# Mutational analysis of a nanobody designed against an LprI domain protein

The target was the lysozyme inhibitor LprI N-terminal domain-containing protein from Methylobacteriaceae.

Target sequence: MQTNRLAETEAVLARTDQAWRSEMTRLYGPDGVLRFGYSQEGRGADGTPVRRAYEARRHAVALWRHERRVEA

Starting nanobody, numbered sequentially along the chain: QLQLVESGGGLVQPGGSLRLSCEASGFTVSDYFMYWYRQAPGKQRELVAFINSASLIKYADSVKGRFTISRDNAKNTVYLQMNSLRPEDTAIYYCAKEDIDGDDIRIYWGKGTPVTVSS

All structures were computed, and the changes in binding estimated from them have not been tested by experiment.

## Trial 1: N to R at position 52

With N to R at position 52, the binder was predicted to bind less tightly than the starting design. N52, in CDR2, had rested against target W64, whereas the mutant could not be placed reliably. A long, positive side chain probably suited this arginine-rich face of the target poorly.

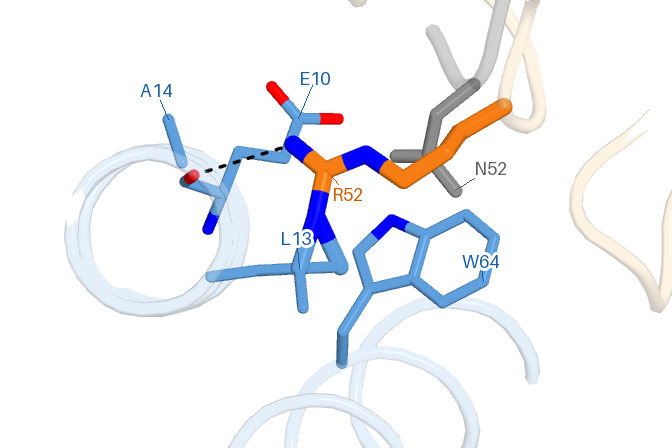
N to R at position 52 near target E10, L13, A14 and W64, with the old side chain in gray, the new one in orange and target residues in blue. Dashes in these pictures mark polar contacts in a single prediction; the text goes by what most predictions agree on, which may be fewer bonds.

## Trial 2: Y to V at position 32

Should the binder carry Y to V at position 32, its affinity was expected to fall sharply. Y32, in CDR1, had lain against target R65, and the mutation left no dependable binding arrangement. Valine may have been too short to replace the broad surface that an aromatic ring offers an arginine.

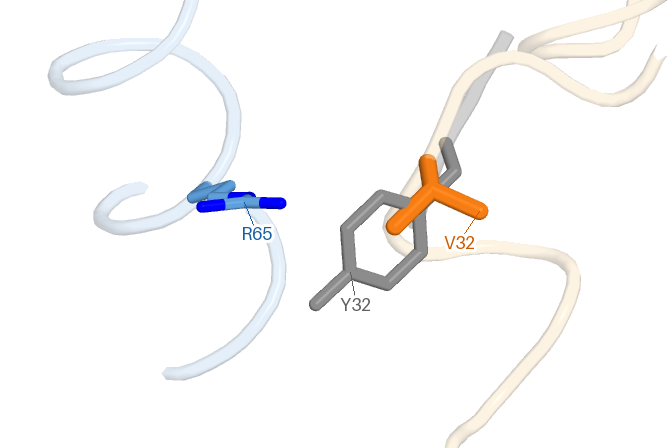
Y to V at position 32, beside target R65.

## Trial 3: Y to D at position 32 and I to M at position 105

Combining Y to D at position 32 with I to M at position 105 was modeled as a probable impairment. D32 exchanged packing on target R65 for a salt bridge, while M105 in CDR3 kept isoleucine's contacts with target W20, Y38 and Y54. The loss could not be assigned to either mutation, but the new salt bridge did not prevent it.

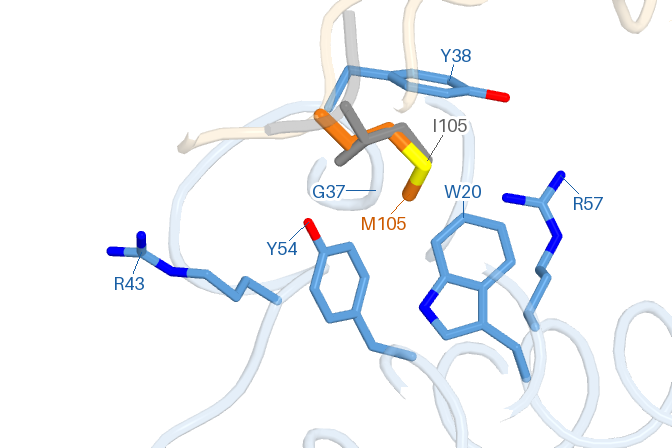
I to M at position 105, among target W20, Y38 and Y54.

## Trial 4: F to D at position 50

Predicted affinity after F to D at position 50 stood below that of the working design, still the starting sequence. F50, in CDR2, had packed against target R21. Although aspartate could in principle pair with that arginine, no convincing complex emerged, suggesting that the ring's surface mattered more than an opposite charge.

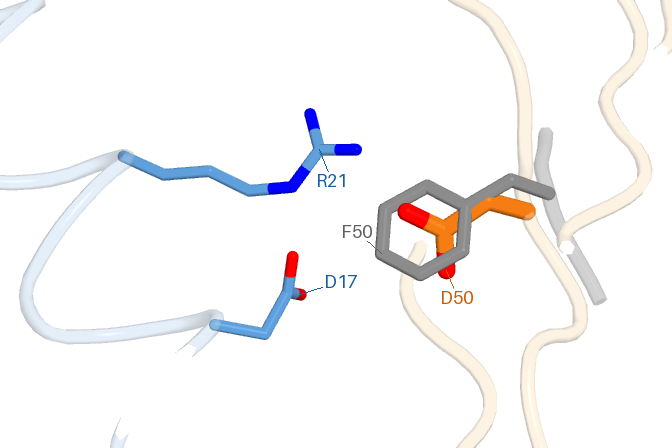
F to D at position 50, with target D17 and R21.

## Trial 5: E to Y at position 98

With E to Y at position 98, the modeled binder appeared to bind far less tightly. E98, in CDR3, had formed a salt bridge with target R57 and leaned on target Y38. The mutant's placement was uncertain, plausibly because tyrosine removed the charge pair while adding bulk.

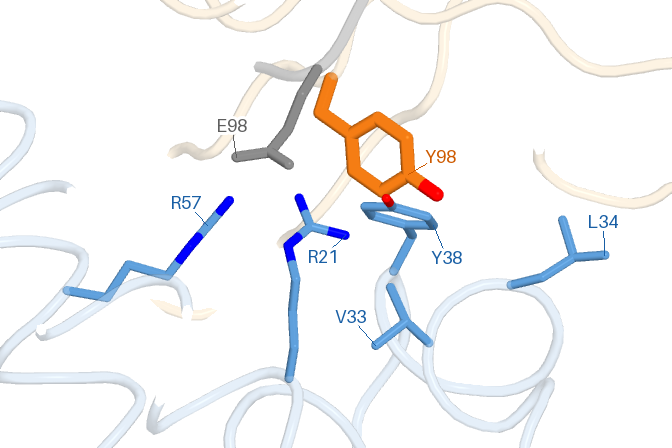
E to Y at position 98, overlaid on the earlier design's pose, near target R21, Y38 and R57.

## Trial 6: I to D at position 105

Were the binder to carry I to D at position 105, its affinity was predicted to fall. I105 had sat among target W20, Y38 and Y54, and the mutant found no well-defined position on the target. Burying a carboxylate among these aromatic rings would probably cost it favorable interactions with water.

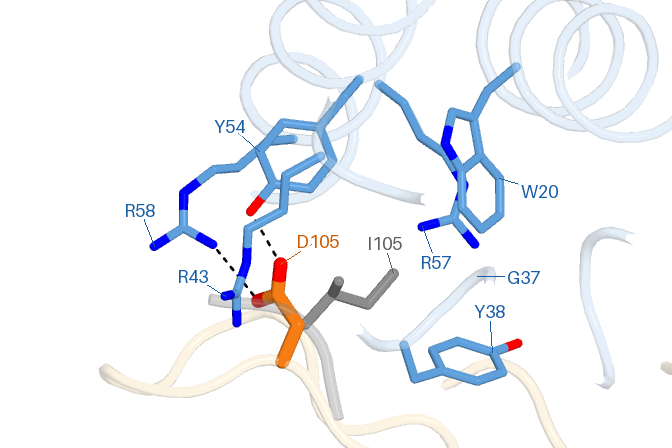
I to D at position 105, with target W20, Y38, R43 and Y54.

## Trial 7: D to L at position 104

The computed effect of D to L at position 104 was a probable impairment, and a large one. D104, in CDR3, had made a backbone hydrogen bond to target Y54, whereas the leucine variant gave no trustworthy complex. That backbone contact alone did not explain so large a loss.

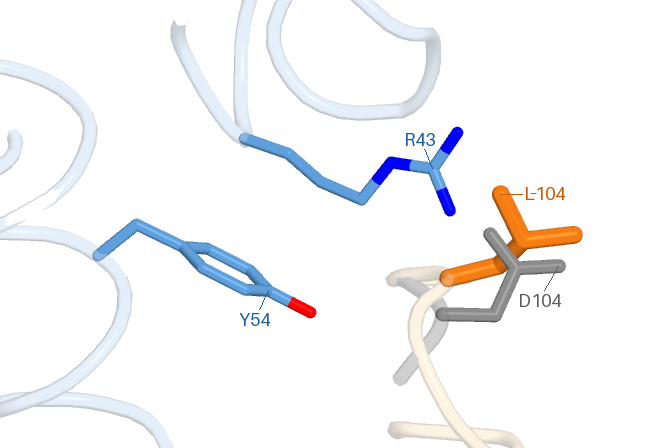
D to L at position 104, near target R43 and Y54.

## Trial 8: D to Y at position 104

Predicted affinity after D to Y at position 104 stood above that of the working design. The backbone hydrogen bond to target Y54 gave way to packing against target Y38 and S39. Binder Y37 replaced binder Y35 as hydrogen-bond partner of target Y38, and binder E98 lost its packing there. Since leucine had fared badly, the gain seemed to reflect tyrosine's flat ring or polar tip more than hydrophobicity alone. The mutation was carried forward.

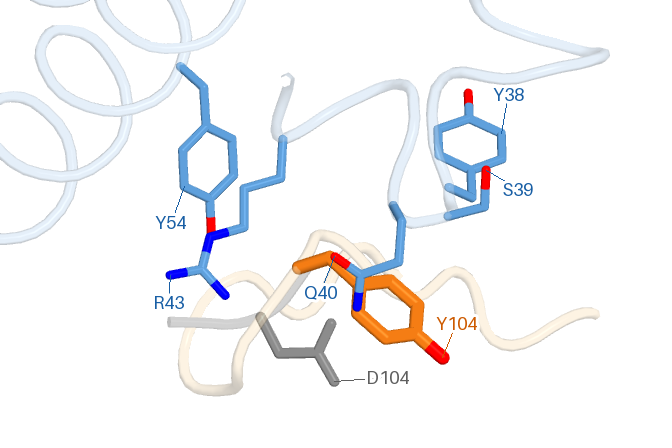
D to Y at position 104, with target Y38, S39, Q40 and Y54.

## Trial 9: D to P at position 31

With D to P at position 31, the binder was predicted to bind much less tightly. D31, in CDR1, had provided a salt bridge to target R68 and a backbone hydrogen bond to target R65. Proline removed the charge and may have distorted the loop, either of which could explain why the mutant had no reliable placement.

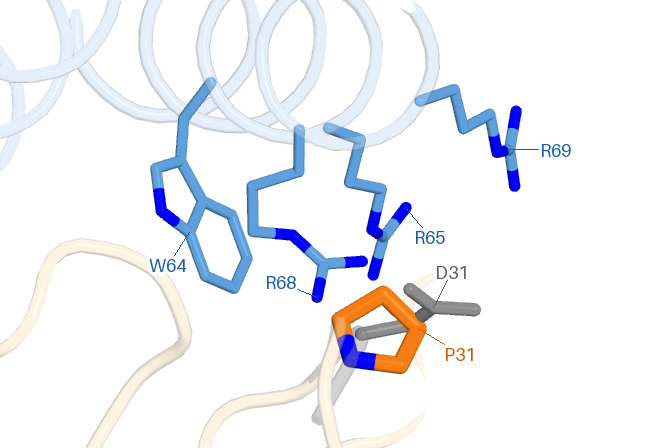
D to P at position 31, overlaid on the earlier design's pose, near target R65, R68 and R69.

## Trial 10: S to T at position 55 and I to P at position 105

Should the binder carry S to T at position 55 and I to P at position 105, its affinity was expected to rise. T55, in CDR2, kept serine's hydrogen bond to target E10. P105 retained the packing on target W20, Y38 and Y54, reached target G42, and formed a hydrogen bond between its backbone and that of target S39.

Binder Y35 and E98 regained their contacts with target Y38 as binder Y37 lost its own, and binder I100 shifted from target Y54 to R57. Proline may have stiffened CDR3 in a favorable shape, although neither mutation was tested alone. Both entered the working design.

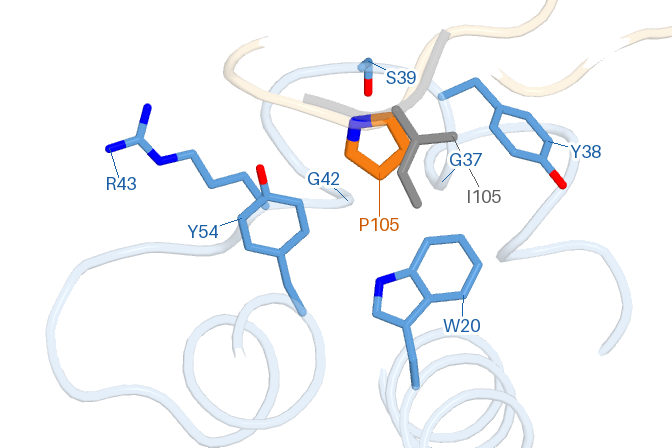
I to P at position 105, among target W20, Y38, S39, G42 and Y54.

## Trial 11: Y to R at position 35 and D to R at position 101

Pairing Y to R at position 35 with D to R at position 101 was predicted to impair binding severely. Y35, in CDR1, had hydrogen-bonded to target R21 and Y38. D101, in CDR3, had made a salt bridge with target R65 and a backbone hydrogen bond to target R58. No credible complex remained. Both mutations put positive charge near target arginines, so repulsion was a likely cause, though their shares were unknown.

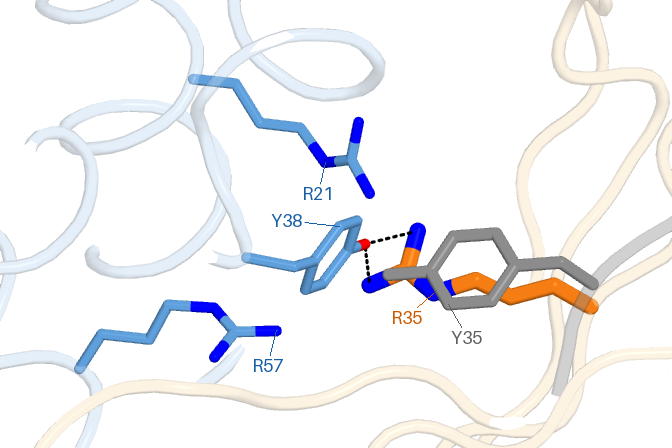
Y to R at position 35, with target R21, Y38 and R57.

## Trial 12: S to G at position 30

Computed affinity after S to G at position 30 stood about level with that of the working design. S30, in CDR1, had only grazed target W64 and R68, while G30 made a backbone hydrogen bond to that arginine. The serine side chain seemed to contribute little, and the mutation was not adopted.

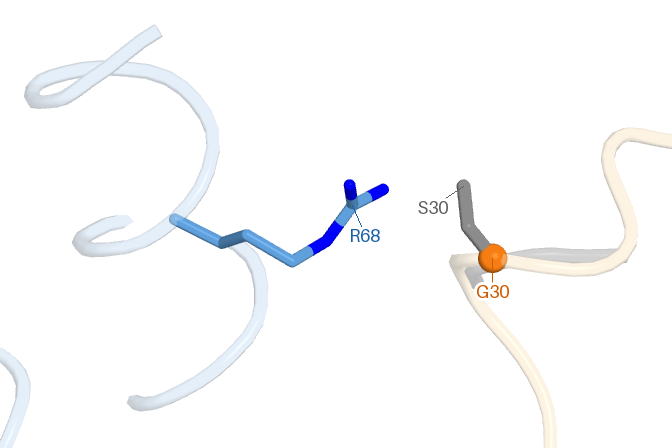
S to G at position 30, beside target R68.

## Trial 13: T to N at position 55 and Y to S at position 104

With T to N at position 55 and Y to S at position 104, the modeled binder appeared to bind far less tightly. N55 kept the hydrogen bond to target E10 and added packing there, and binder P105 gained contact with target R43. However, where Y104 had lain against target Y38, S39 and Q40, serine merely brushed target S39, Q40, R43 and Y54. Losing the ring was a plausible cause, but the mutations were not separated.

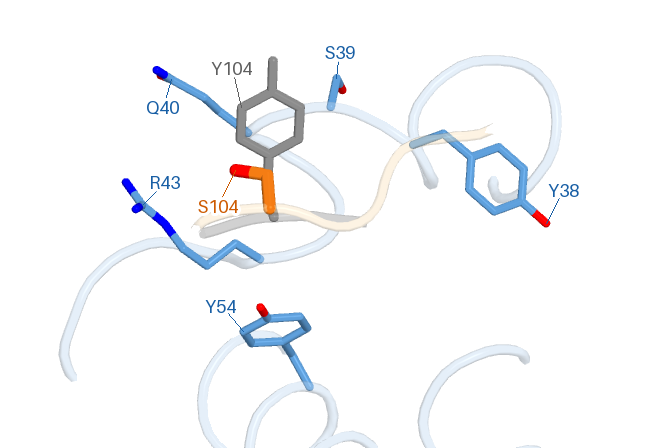
Y to S at position 104, near target Y38, S39 and Q40.

## Trial 14: N to L at position 52 and Y to D at position 104

Were the binder to carry N to L at position 52 and Y to D at position 104, its affinity was predicted to hold roughly steady. L52 kept the contact with target W64 and reached target L13, which binder F33 released. D104 lost target Y38 but still packed against target S39 and Q40, and it formed a salt bridge with target R43, now also touched by binder P105. The mutations could have been individually neutral or have offset each other, and the pair was set aside.

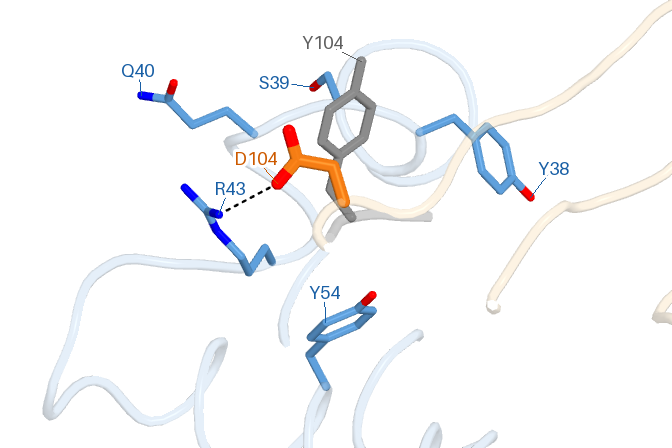
Y to D at position 104, with target Y38, S39, Q40 and R43.

## Trial 15: K to H at position 58

The mutation K to H at position 58 was modeled as probably making no difference. Binder K58, in CDR2, had hydrogen-bonded to target Q18, whereas histidine made no lasting contact, and binder S30 gained a hydrogen bond to target R68. The lysine's bond appeared dispensable or compensated, and the working design was unchanged.

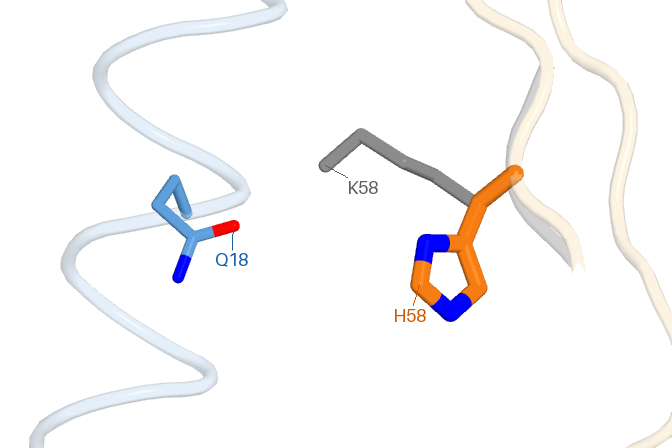
K to H at position 58, beside target Q18.

## Trial 16: I to M at position 107

Predicted affinity after I to M at position 107 stood roughly level with that of the working design. Either side chain at this CDR3 position rested on target Y38, although with methionine, binder Y104 lost its packing on that residue and binder W109 lost target L34. The site seemed to tolerate another nonpolar residue without benefit, and isoleucine remained.

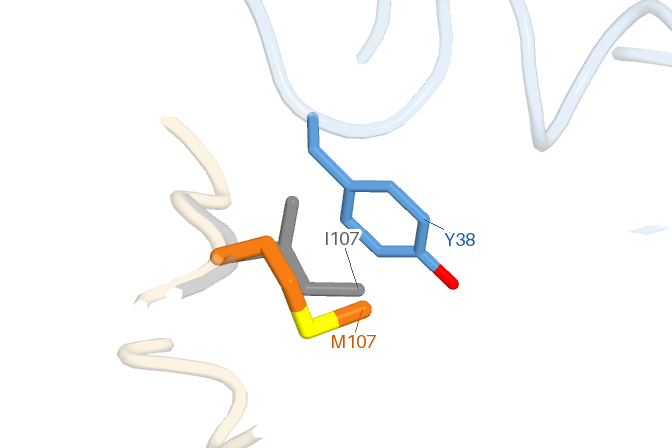
I to M at position 107, beside target Y38.

## Trial 17: N to L at position 52

With N to L at position 52 alone, the binder was predicted to bind more tightly. Asparagine had touched target W64, whereas leucine spanned target L13 and W64. Binder F33 again released target L13, and binder L56 gained packing on target D17. Leucine probably matched this nonpolar patch better than asparagine or arginine did, and it was kept. The result also implied that Y to D at position 104 had canceled this gain in trial 14, despite its salt bridge.

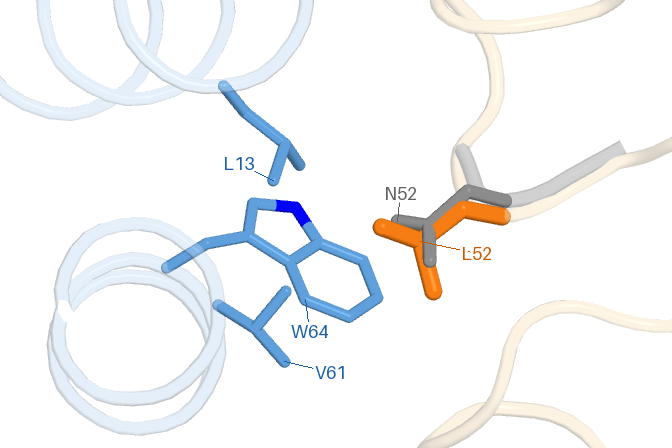
N to L at position 52, with target L13, V61 and W64.

## Trial 18: I to F at position 100

Should the binder carry I to F at position 100, its affinity was expected to fall. I100, in CDR3, had packed against target R57, R58 and V61, with a backbone hydrogen bond to target R58. Phenylalanine retained only the contact with V61, suggesting that its larger, rigid ring fitted poorly against this helix.

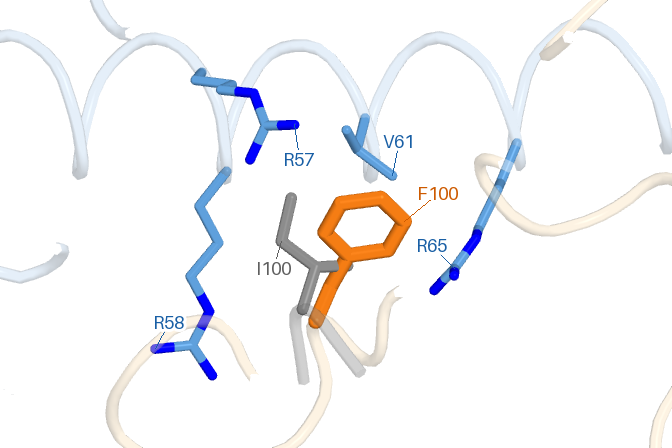
I to F at position 100, near target R57, R58, V61 and R65.

## The final design

The best design came from trial 17 and was predicted to bind far better than the start, with a confidently modeled interface. It carried N to L at position 52, S to T at position 55, D to Y at position 104 and I to P at position 105.

Final sequence: QLQLVESGGGLVQPGGSLRLSCEASGFTVSDYFMYWYRQAPGKQRELVAFILSATLIKYADSVKGRFTISRDNAKNTVYLQMNSLRPEDTAIYYCAKEDIDGDYPRIYWGKGTPVTVSS

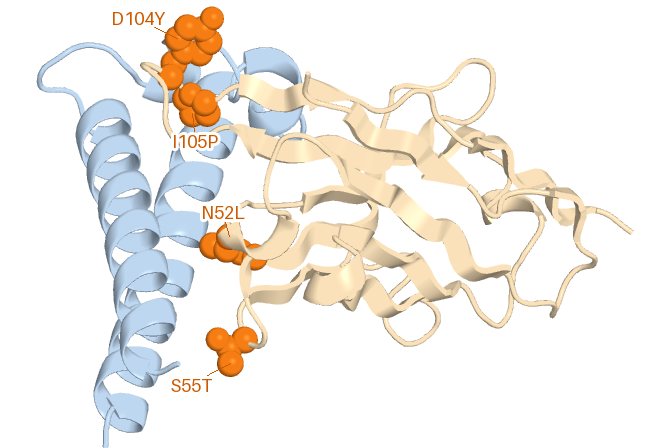
The whole final complex, with the target in pale blue, the binder in pale orange and side chains that differ from the start as orange spheres.

## What the target wants from a binder

The predictions favored acidic binder residues facing the target's arginines: D31 with target R68 and R69, E98 with target R57, and D101 with target R65. They also favored keeping the aromatic F50 and Y35 against target R21, and tyrosine at position 32, although it was no longer among the final contacts.

The modeled gains mostly accompanied added packing. The preferred binder had leucine at 52 against target L13 and W64, tyrosine at 104 along target Y38, S39 and Q40, and a compact nonpolar residue at 105 among target W20, Y38 and Y54. Proline served there, tested only together with T55, which hydrogen-bonded to target E10. Branched, aliphatic I100 suited the helix around target V61, while binder positions 30, 58 and 107 tolerated the mutations tried.

The predictions argued against adding arginines to this positive surface, removing established acidic partners, placing a charge at 105, enlarging 100, or substituting leucine at 104. Designs that traded an aromatic contact for aspartate showed no predicted gain, even when a salt bridge formed.